Q: How does a nanobody grip a site where leucines and alanines on helices adjoin loops carrying proline, histidine and arginine? The target is a DUF3253 domain-containing protein from Sphingomonadaceae.

Target: MTDAKAAILSLLAQRAPDATICPSEVARTIAADWRAEMPVVHAAIDALVGDGLVRLSWKGRPMATRSGPYRIGHPIDR

Starting nanobody: QVQLQESGGGLVQPGGSLRLSCAASGSSVRFIYYGWYRQAPGKQREPVAISAIGGGTLYAEPVKGRFTISRDNAQNKVYLQMNSLKPEDTAVYYCWLLGLRSLTLSWGQGTQVTVSS

Predicted complex (target, then binder):
Amino acid sequence: MTDAKAAILSLLAQRAPDATICPSEVARTIAADWRAEMPVVHAAIDALVGDGLVRLSWKGRPMATRSGPYRIGHPIDR
Amino acid sequence: QVQLQESGGGLVQPGGSLRLSCAASGSSVRFIYYGWYRQAPGKQREPVAISAIGGGTLYAEPVKGRFTISRDNAQNKVYLQMNSLKPEDTAVYYCWLLGLRSLTLSWGQGTQVTVSS
Repeated sequence: MTDAKAAILSLLAQRAPDATICPSEVARTIAADWRAEMPVVHAAIDALVGDGLVRLSWKGRPMATRSGPYRIGHPIDR
Repeated sequence: QVQLQESGGGLVQPGGSLRLSCAASGSSVRFIYYGWYRQAPGKQREPVAISAIGGGTLYAEPVKGRFTISRDNAQNKVYLQMNSLKPEDTAVYYCWLLGLRSLTLSWGQGTQVTVSS
């Protein structure tokens, strides 16, 4: 089983400073049945947000805690 | 699991410089994402600088132009060069990194930086 936190941060590490990723993108790197991995990904995101290692947004607007659809970005704005 | 040890903190006058080190123990030496955080008394922990293999180096606004993050893969270390230090930079500084095998955080002791006359 791949560590979801590490998968999230590894994907972010490969992206430009302003880029974001979606949670299904993470799930697809972890398992072939990516939809089943979505709850694990969401839980890992909540932990990373709590540690200040990622920031969330939706349609370009920041969100402090996960609520509904979201994208995952670097913890520091450009 | 890789363990981290921060060092290089201390007492310095305003305008001075310090170089923080974050030594990683273990077998993995390829850091693809790493950063420094700080926590001042009575405040929440805040990001200071991050660096990602995809070319992204980001600095929090209060430290831009004064702090520089870097790494030495041969020595298993990450650094934070802090120049033109100000009293508001006083905090405990923590590092974190993502290596090939796992995420490693150091939210324990950190290294104290005090900027005071």

A: It has to cover greasy surface while satisfying the polar groups it buries. Every structure and binding verdict here is computed, not measured. Numbering is sequential along each chain, with no antibody scheme.

In the starting model, the binder's CDR1 and CDR3 meet the target helix bearing Ala6, Leu9, Ser10 and Ala13, while CDR2 spans Ala13 and the target's His74 to Ile76 loop. Framework Tyr37 hydrogen-bonds to the backbone of target Gly52.

Q: Taking this as the working design, would the binder substitutions Tyr33 to Asn, Ile50 to Phe and Leu58 to Gln help or hurt?

A: Hurt badly, by prediction. Tyr33 hydrogen-bonds to target His74, and Ile50 and Leu58 flank that histidine. The variant has no reliable placement, perhaps because they all change together.

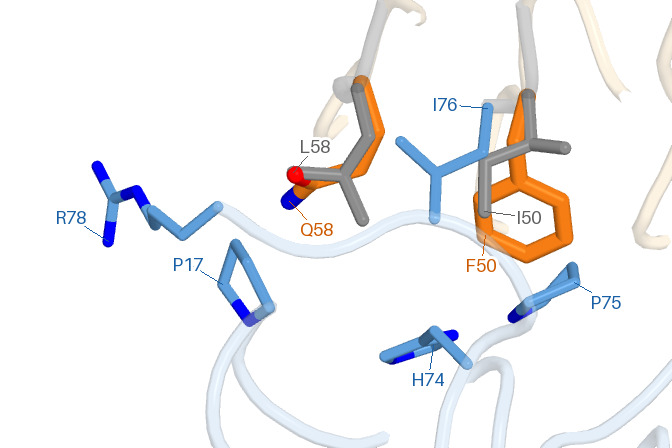
Leu58 to Gln and Ile50 to Phe, overlaid on the earlier pose near His74 and Ile76, with old side chains gray, new ones orange and target residues blue. These views use one predicted model apiece and draw its polar contacts as dashes; the description keeps to bonds found in a majority of the models.

Q: With Ile50 to Tyr and Leu58 to Ile, does it bind more tightly than the working design?

A: No; predicted binding is far weaker, with no dependable pose. Ile50 lies against target His74, Pro75 and Ile76, where a rigid ring may not fit.

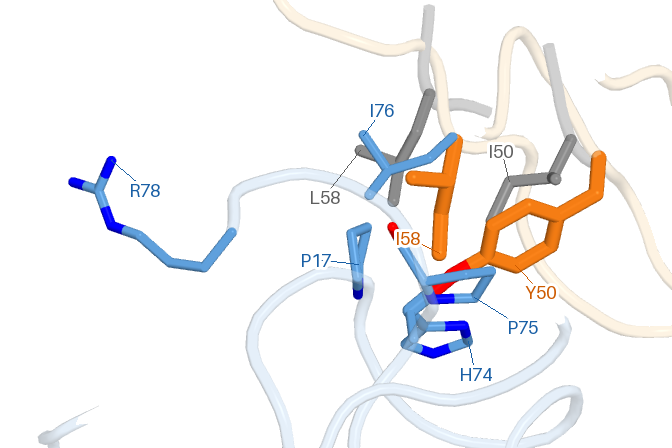
Leu58 to Ile and Ile50 to Tyr beside target His74, Pro75 and Ile76.

Q: Is binding better after Gly54 to Tyr, Gly56 to Ile and Leu98 to Val, or not?

A: It's predicted to be worse. Ile56 gains contact with target Pro17 and His74, but position 54 loses its backbone hydrogen bond to Ala13, and the shorter Val98 no longer reaches Ser10. Binder Tyr37 also lets go of target Gly52.

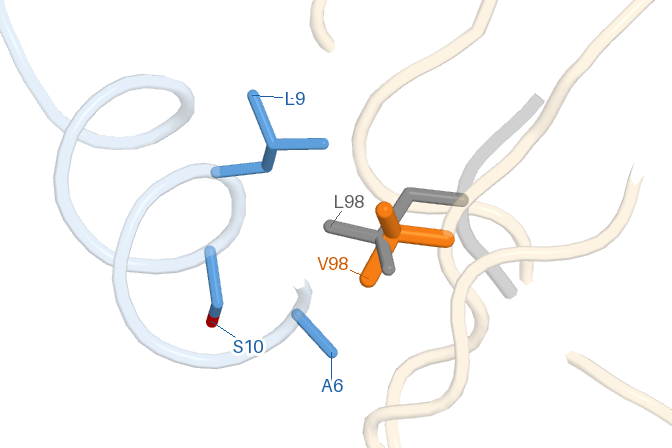
Leu98 to Val beside target Ala6, Leu9 and Ser10.

Q: Would Tyr33 to Ala, Ile53 to Glu and Gly54 to Trp help or hurt?

A: Hurt greatly, the prediction says, leaving the pose uncertain. All the original residues meet target Ala13. Removing a ring, adding charge and replacing a flexible glycine could each disturb that fit.

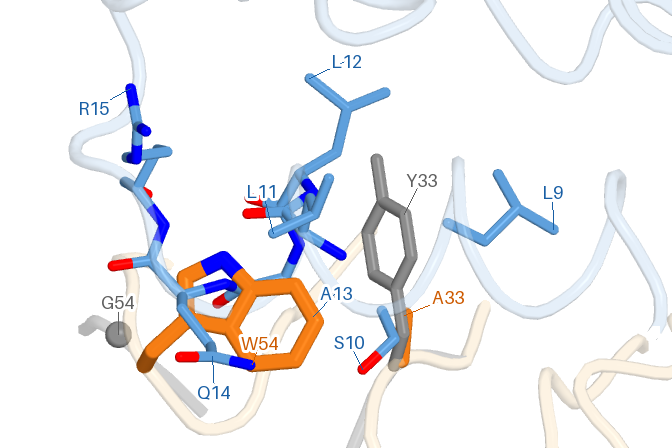
Gly54 to Trp and Tyr33 to Ala, overlaid on the earlier pose near target Leu9 and Ala13.

Q: Do Leu98 to Phe, Leu103 to Phe and Leu105 to Trp give tighter binding?

A: No, much weaker in the model, and without a trustworthy pose. Leu98 rests on the target helix, while Leu103 and Leu105 only graze the target. So many rings together may crowd CDR3.

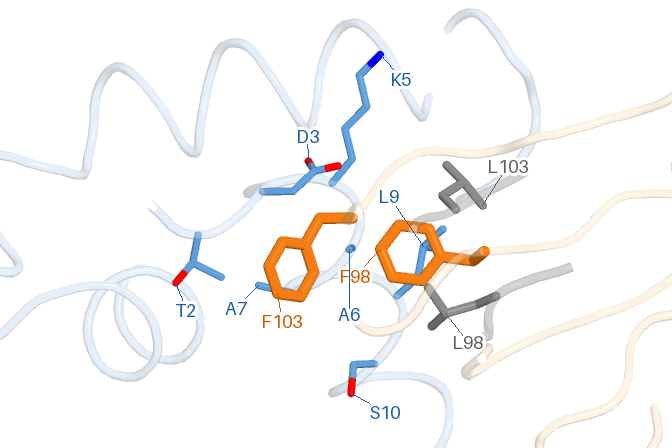
Leu103 to Phe and Leu98 to Phe, overlaid on the earlier pose near target Lys5, Ala6 and Leu9.

Q: Is binding better after Tyr59 to Phe, Leu98 to Asp and Leu103 to Ile?

A: It's expected to be far worse, and placement is unresolved. Positions 59 and 103 are peripheral, so one suspect is Asp98, a charge where leucine covered target Ala6 and Leu9.

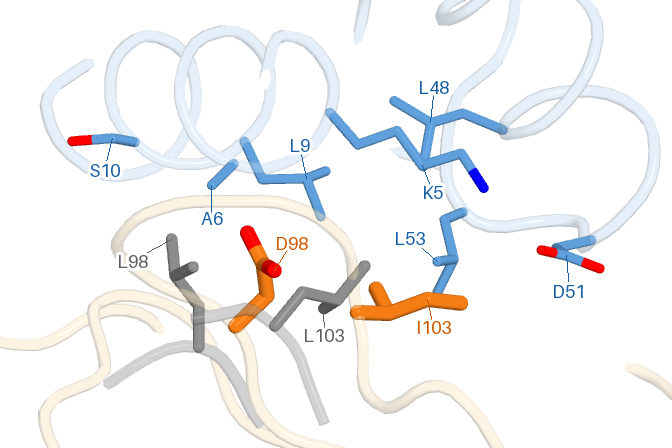
Leu98 to Asp and Leu103 to Ile, overlaid on the earlier pose near target Ala6, Leu9 and Leu53.

Q: Would Tyr33 to Glu with Ile50 to Thr help or hurt?

A: Hurt severely, as computed. No credible pose emerges. Both substitutions strip nonpolar surface from around target His74, and glutamate cannot cover Leu9 as a ring does.

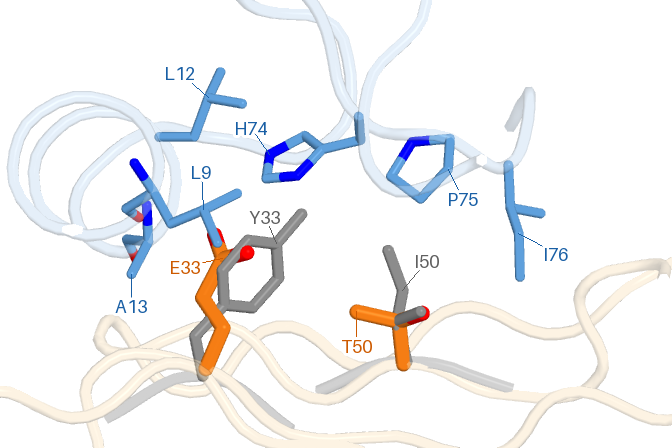
Tyr33 to Glu and Ile50 to Thr, overlaid on the earlier pose near target Leu9 and His74.

Q: Does the design with Ile50 to Met, Tyr59 to Val and Trp96 to Tyr bind more tightly?

A: No; modelled binding drops sharply, with no settled pose. Methionine lacks isoleucine's branched shape against target Pro75 and Ile76, and tyrosine offers Leu53 less surface than tryptophan. Either might matter.

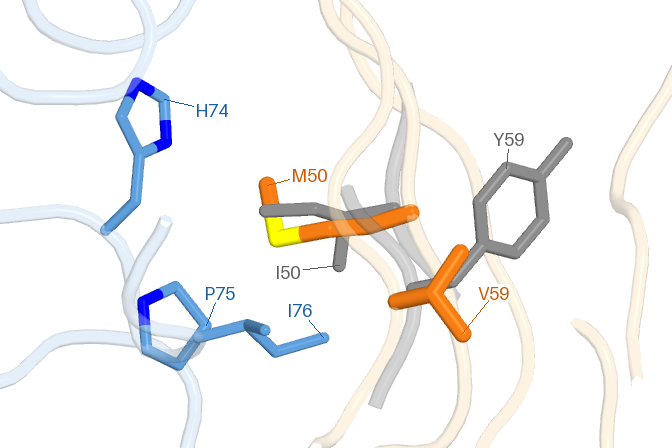
Ile50 to Met and Tyr59 to Val beside target His74, Pro75 and Ile76.

Q: Is binding better after Gly54 to Asp, Leu98 to Arg and Leu105 to Arg?

A: Far worse, by prediction, and the docking is unreliable. Charges replace residues facing target Ala13, Leu9 and Leu53, where shedding water is probably costly.

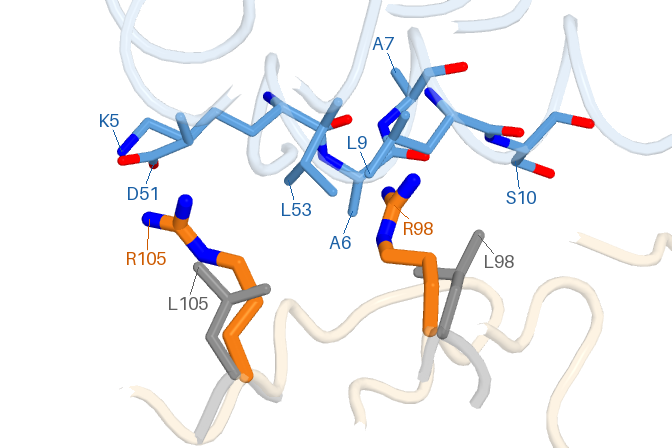
Leu98 to Arg and Leu105 to Arg, overlaid on the earlier pose near target Leu9 and Leu53.

Q: Would Tyr33 to Phe and Leu105 to Glu help or hurt?

A: The prediction is that they hurt a lot, leaving no firm pose. Phenylalanine keeps the ring but lacks the hydroxyl for hydrogen bonding to target His74. Glu105 also brings charge near Leu53, so the hydroxyl's role isn't isolated.

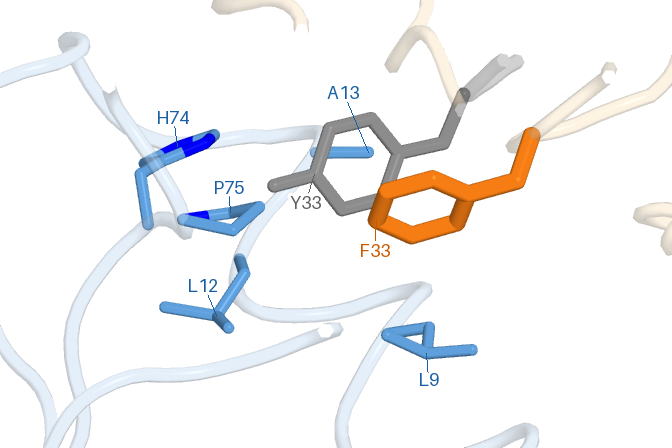
Tyr33 to Phe beside target Leu9, Ala13 and His74.

Q: With Leu58 to Trp and Leu103 to Ile, is binding tighter?

A: No, it's predicted to be weaker, with the pose in doubt. Leu58 sits among target Pro17, His74 and Ile76, which may not accommodate a broad indole.

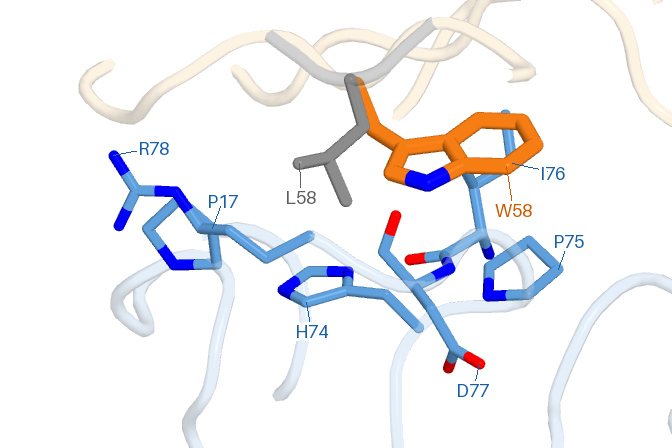
Leu58 to Trp, overlaid on the earlier pose near target Pro17, His74 and Ile76.

Q: Is binding better after Ala52 to Met and Leu58 to Val, or not?

A: Much worse, as modelled, and no placement is convincing. Ala52 sits against target Ala13, possibly leaving little room for methionine, while valine shortens the reach toward Pro17.

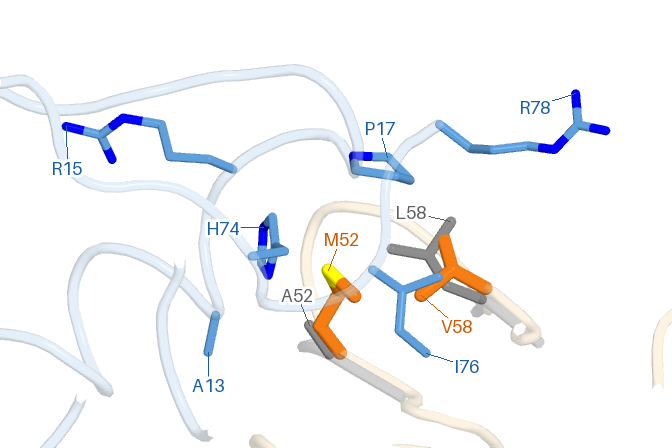
Leu58 to Val and Ala52 to Met near target Ala13, Pro17 and His74.

Q: Would Ala52 to Val with Leu98 to Met help or hurt?

A: Hurt considerably, by prediction, with no secure pose. Both remain nonpolar, so shape is the likelier problem: valine adds a branch beside target Ala13, and methionine is a floppier cover for Leu9.

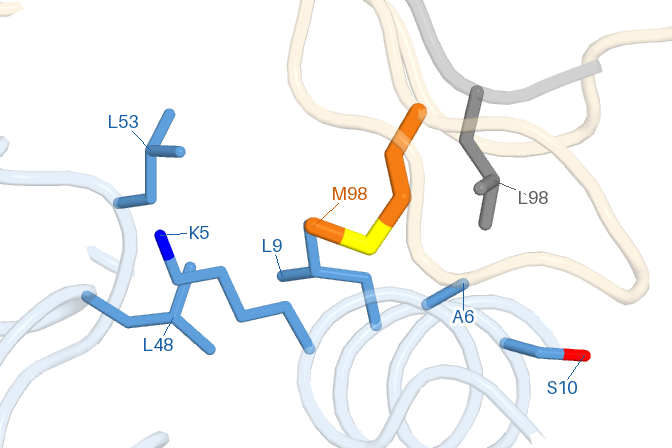
Leu98 to Met, overlaid on the earlier pose near target Ala6, Leu9 and Ser10.

Q: Do Ile32 to Val, Ile50 to Phe and Ala52 to Val tighten binding?

A: No; computed binding is far weaker and the pose indeterminate. Ile32, which touches target Ser10, shrinks, while the added bulk at 50 and 52 may crowd His74 and Ala13.

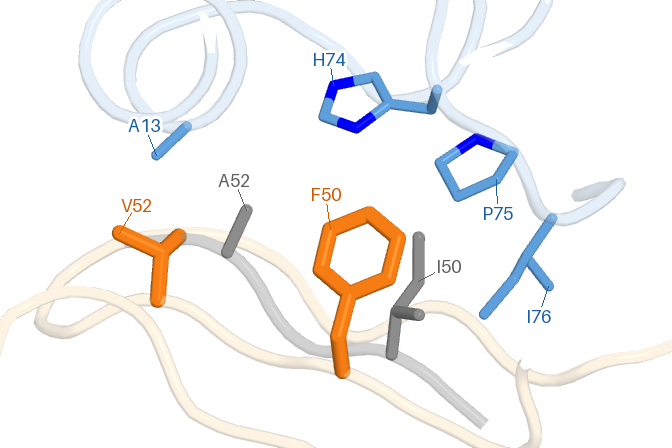
Ile50 to Phe and Ala52 to Val near target Ala13, His74 and Ile76.

Q: Is binding better after Ala52 to Gly, Leu58 to Asp and Leu103 to Trp?

A: It's predicted to be far worse, without a reliable pose. Glycine removes the methyl touching target Ala13, and aspartate is probably too short and polar to cover Pro17 and Ile76. Trp103's part is unclear.

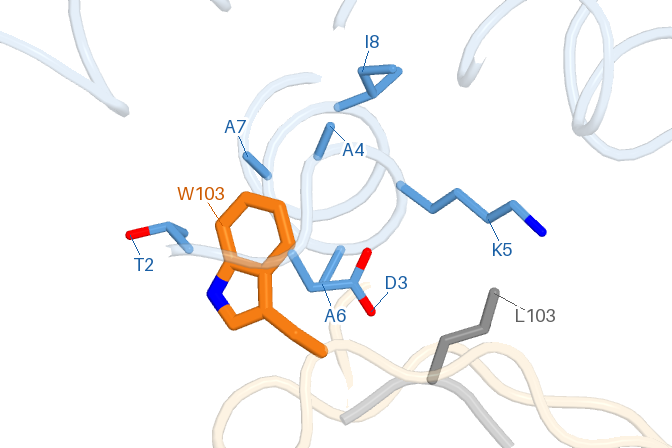
Leu103 to Trp, overlaid on the earlier pose near target Lys5 and Ala6.

Q: Would Phe31 to Asp and Leu98 to Phe help or hurt?

A: Help greatly, by prediction, and this becomes the working design. Phe98 keeps leucine's contacts with target Ala6, Leu9 and Ser10 and extends to Met1. Binder Leu100 now meets Ser10 and Ala13, and Leu105 meets Met1, though Ile32 leaves Ser10 and Tyr33 leaves Leu9.

The broader ring plausibly covers the helix better, which suggests that Phe98's earlier poor showing came from the accompanying rings at 103 and 105. Position 31 makes no lasting target contact before or after, but Asp31 could act indirectly, so neither substitution gets sole credit.

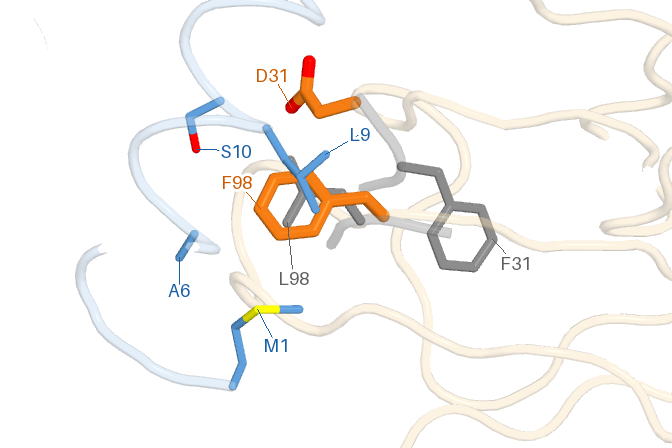
Leu98 to Phe and Phe31 to Asp, with target Met1, Ala6, Leu9 and Ser10.

Q: With those carried forward, do Ala52 to Ser, Leu58 to Arg and Thr104 to Glu give tighter binding?

A: Yes, predicted binding is tighter, and these are kept too. Arg58 retains leucine's contacts with target Pro17, His74, Ile76 and Arg78, and adds hydrogen bonds to His74 and the Ile76 backbone. Its long carbon chain and polar tip seem to suit this mixed patch, though the substitution isn't tested alone.

Ser52 still touches target Ala13, and Glu104 only brushes Met1. Binder Leu105 gains Leu9 and Leu53, but Leu100 leaves the helix, Tyr33 loses its packing against His74, and binder Lys64 comes near the like-charged target Arg78.

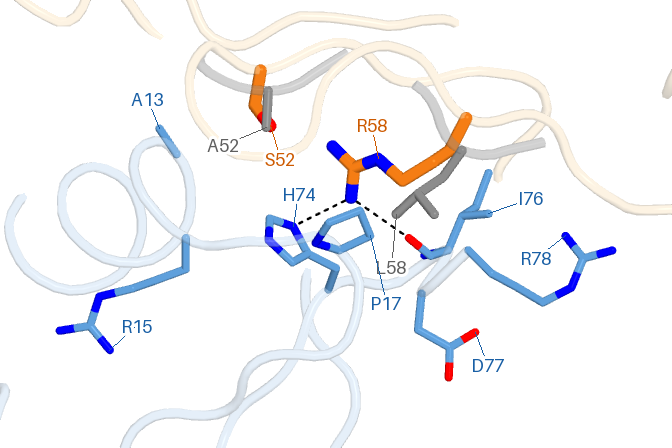
Leu58 to Arg and Ala52 to Ser near target Ala13, Pro17, His74 and Ile76.

Q: Which design is best overall?

A: That one, carrying Asp31, Ser52, Arg58, Phe98 and Glu104. Its interface is confidently modelled, and it is predicted to bind far better than the start.

Final nanobody: QVQLQESGGGLVQPGGSLRLSCAASGSSVRDIYYGWYRQAPGKQREPVAISSIGGGTRYAEPVKGRFTISRDNAQNKVYLQMNSLKPEDTAVYYCWLFGLRSLELSWGQGTQVTVSS

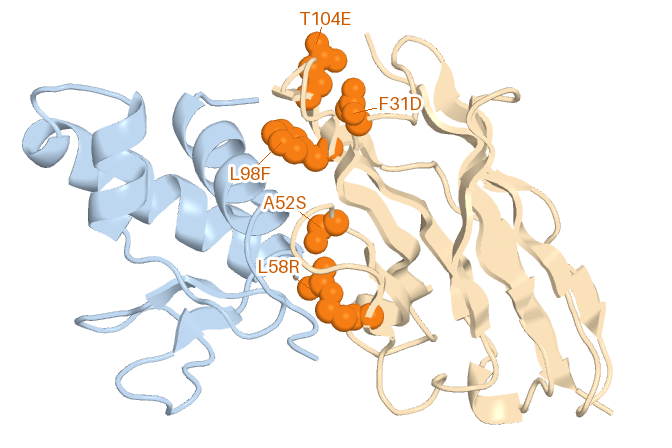
The whole final complex, with the target pale blue, the binder pale orange and side chains differing from the start as orange spheres.

Q: What does this target want from a binder?

A: The predictions favor nonpolar cover for target Met1, Ala6, Leu9 and Leu53, supplied by binder Phe98, Leu105, Trp96 and Trp107. Around target His74 to Ile76, they favor Ile50's compact shape, with Tyr33 and Arg58 combining packing and hydrogen bonds. They also favor a small residue at 52 and glycines at 54 and 55, whose backbones bond to target Ala13 and Arg15. In the framework, Tyr37 holds target Gly52 and Glu61 forms a salt bridge with Arg78.

The predictions disfavor designs that replace Tyr33 or Ile50, put bulk at 52 or 54, place charge at 98 or 105, or load CDR3 with several new rings at once. Since the substitutions always come in groups, each of these preferences is an inference.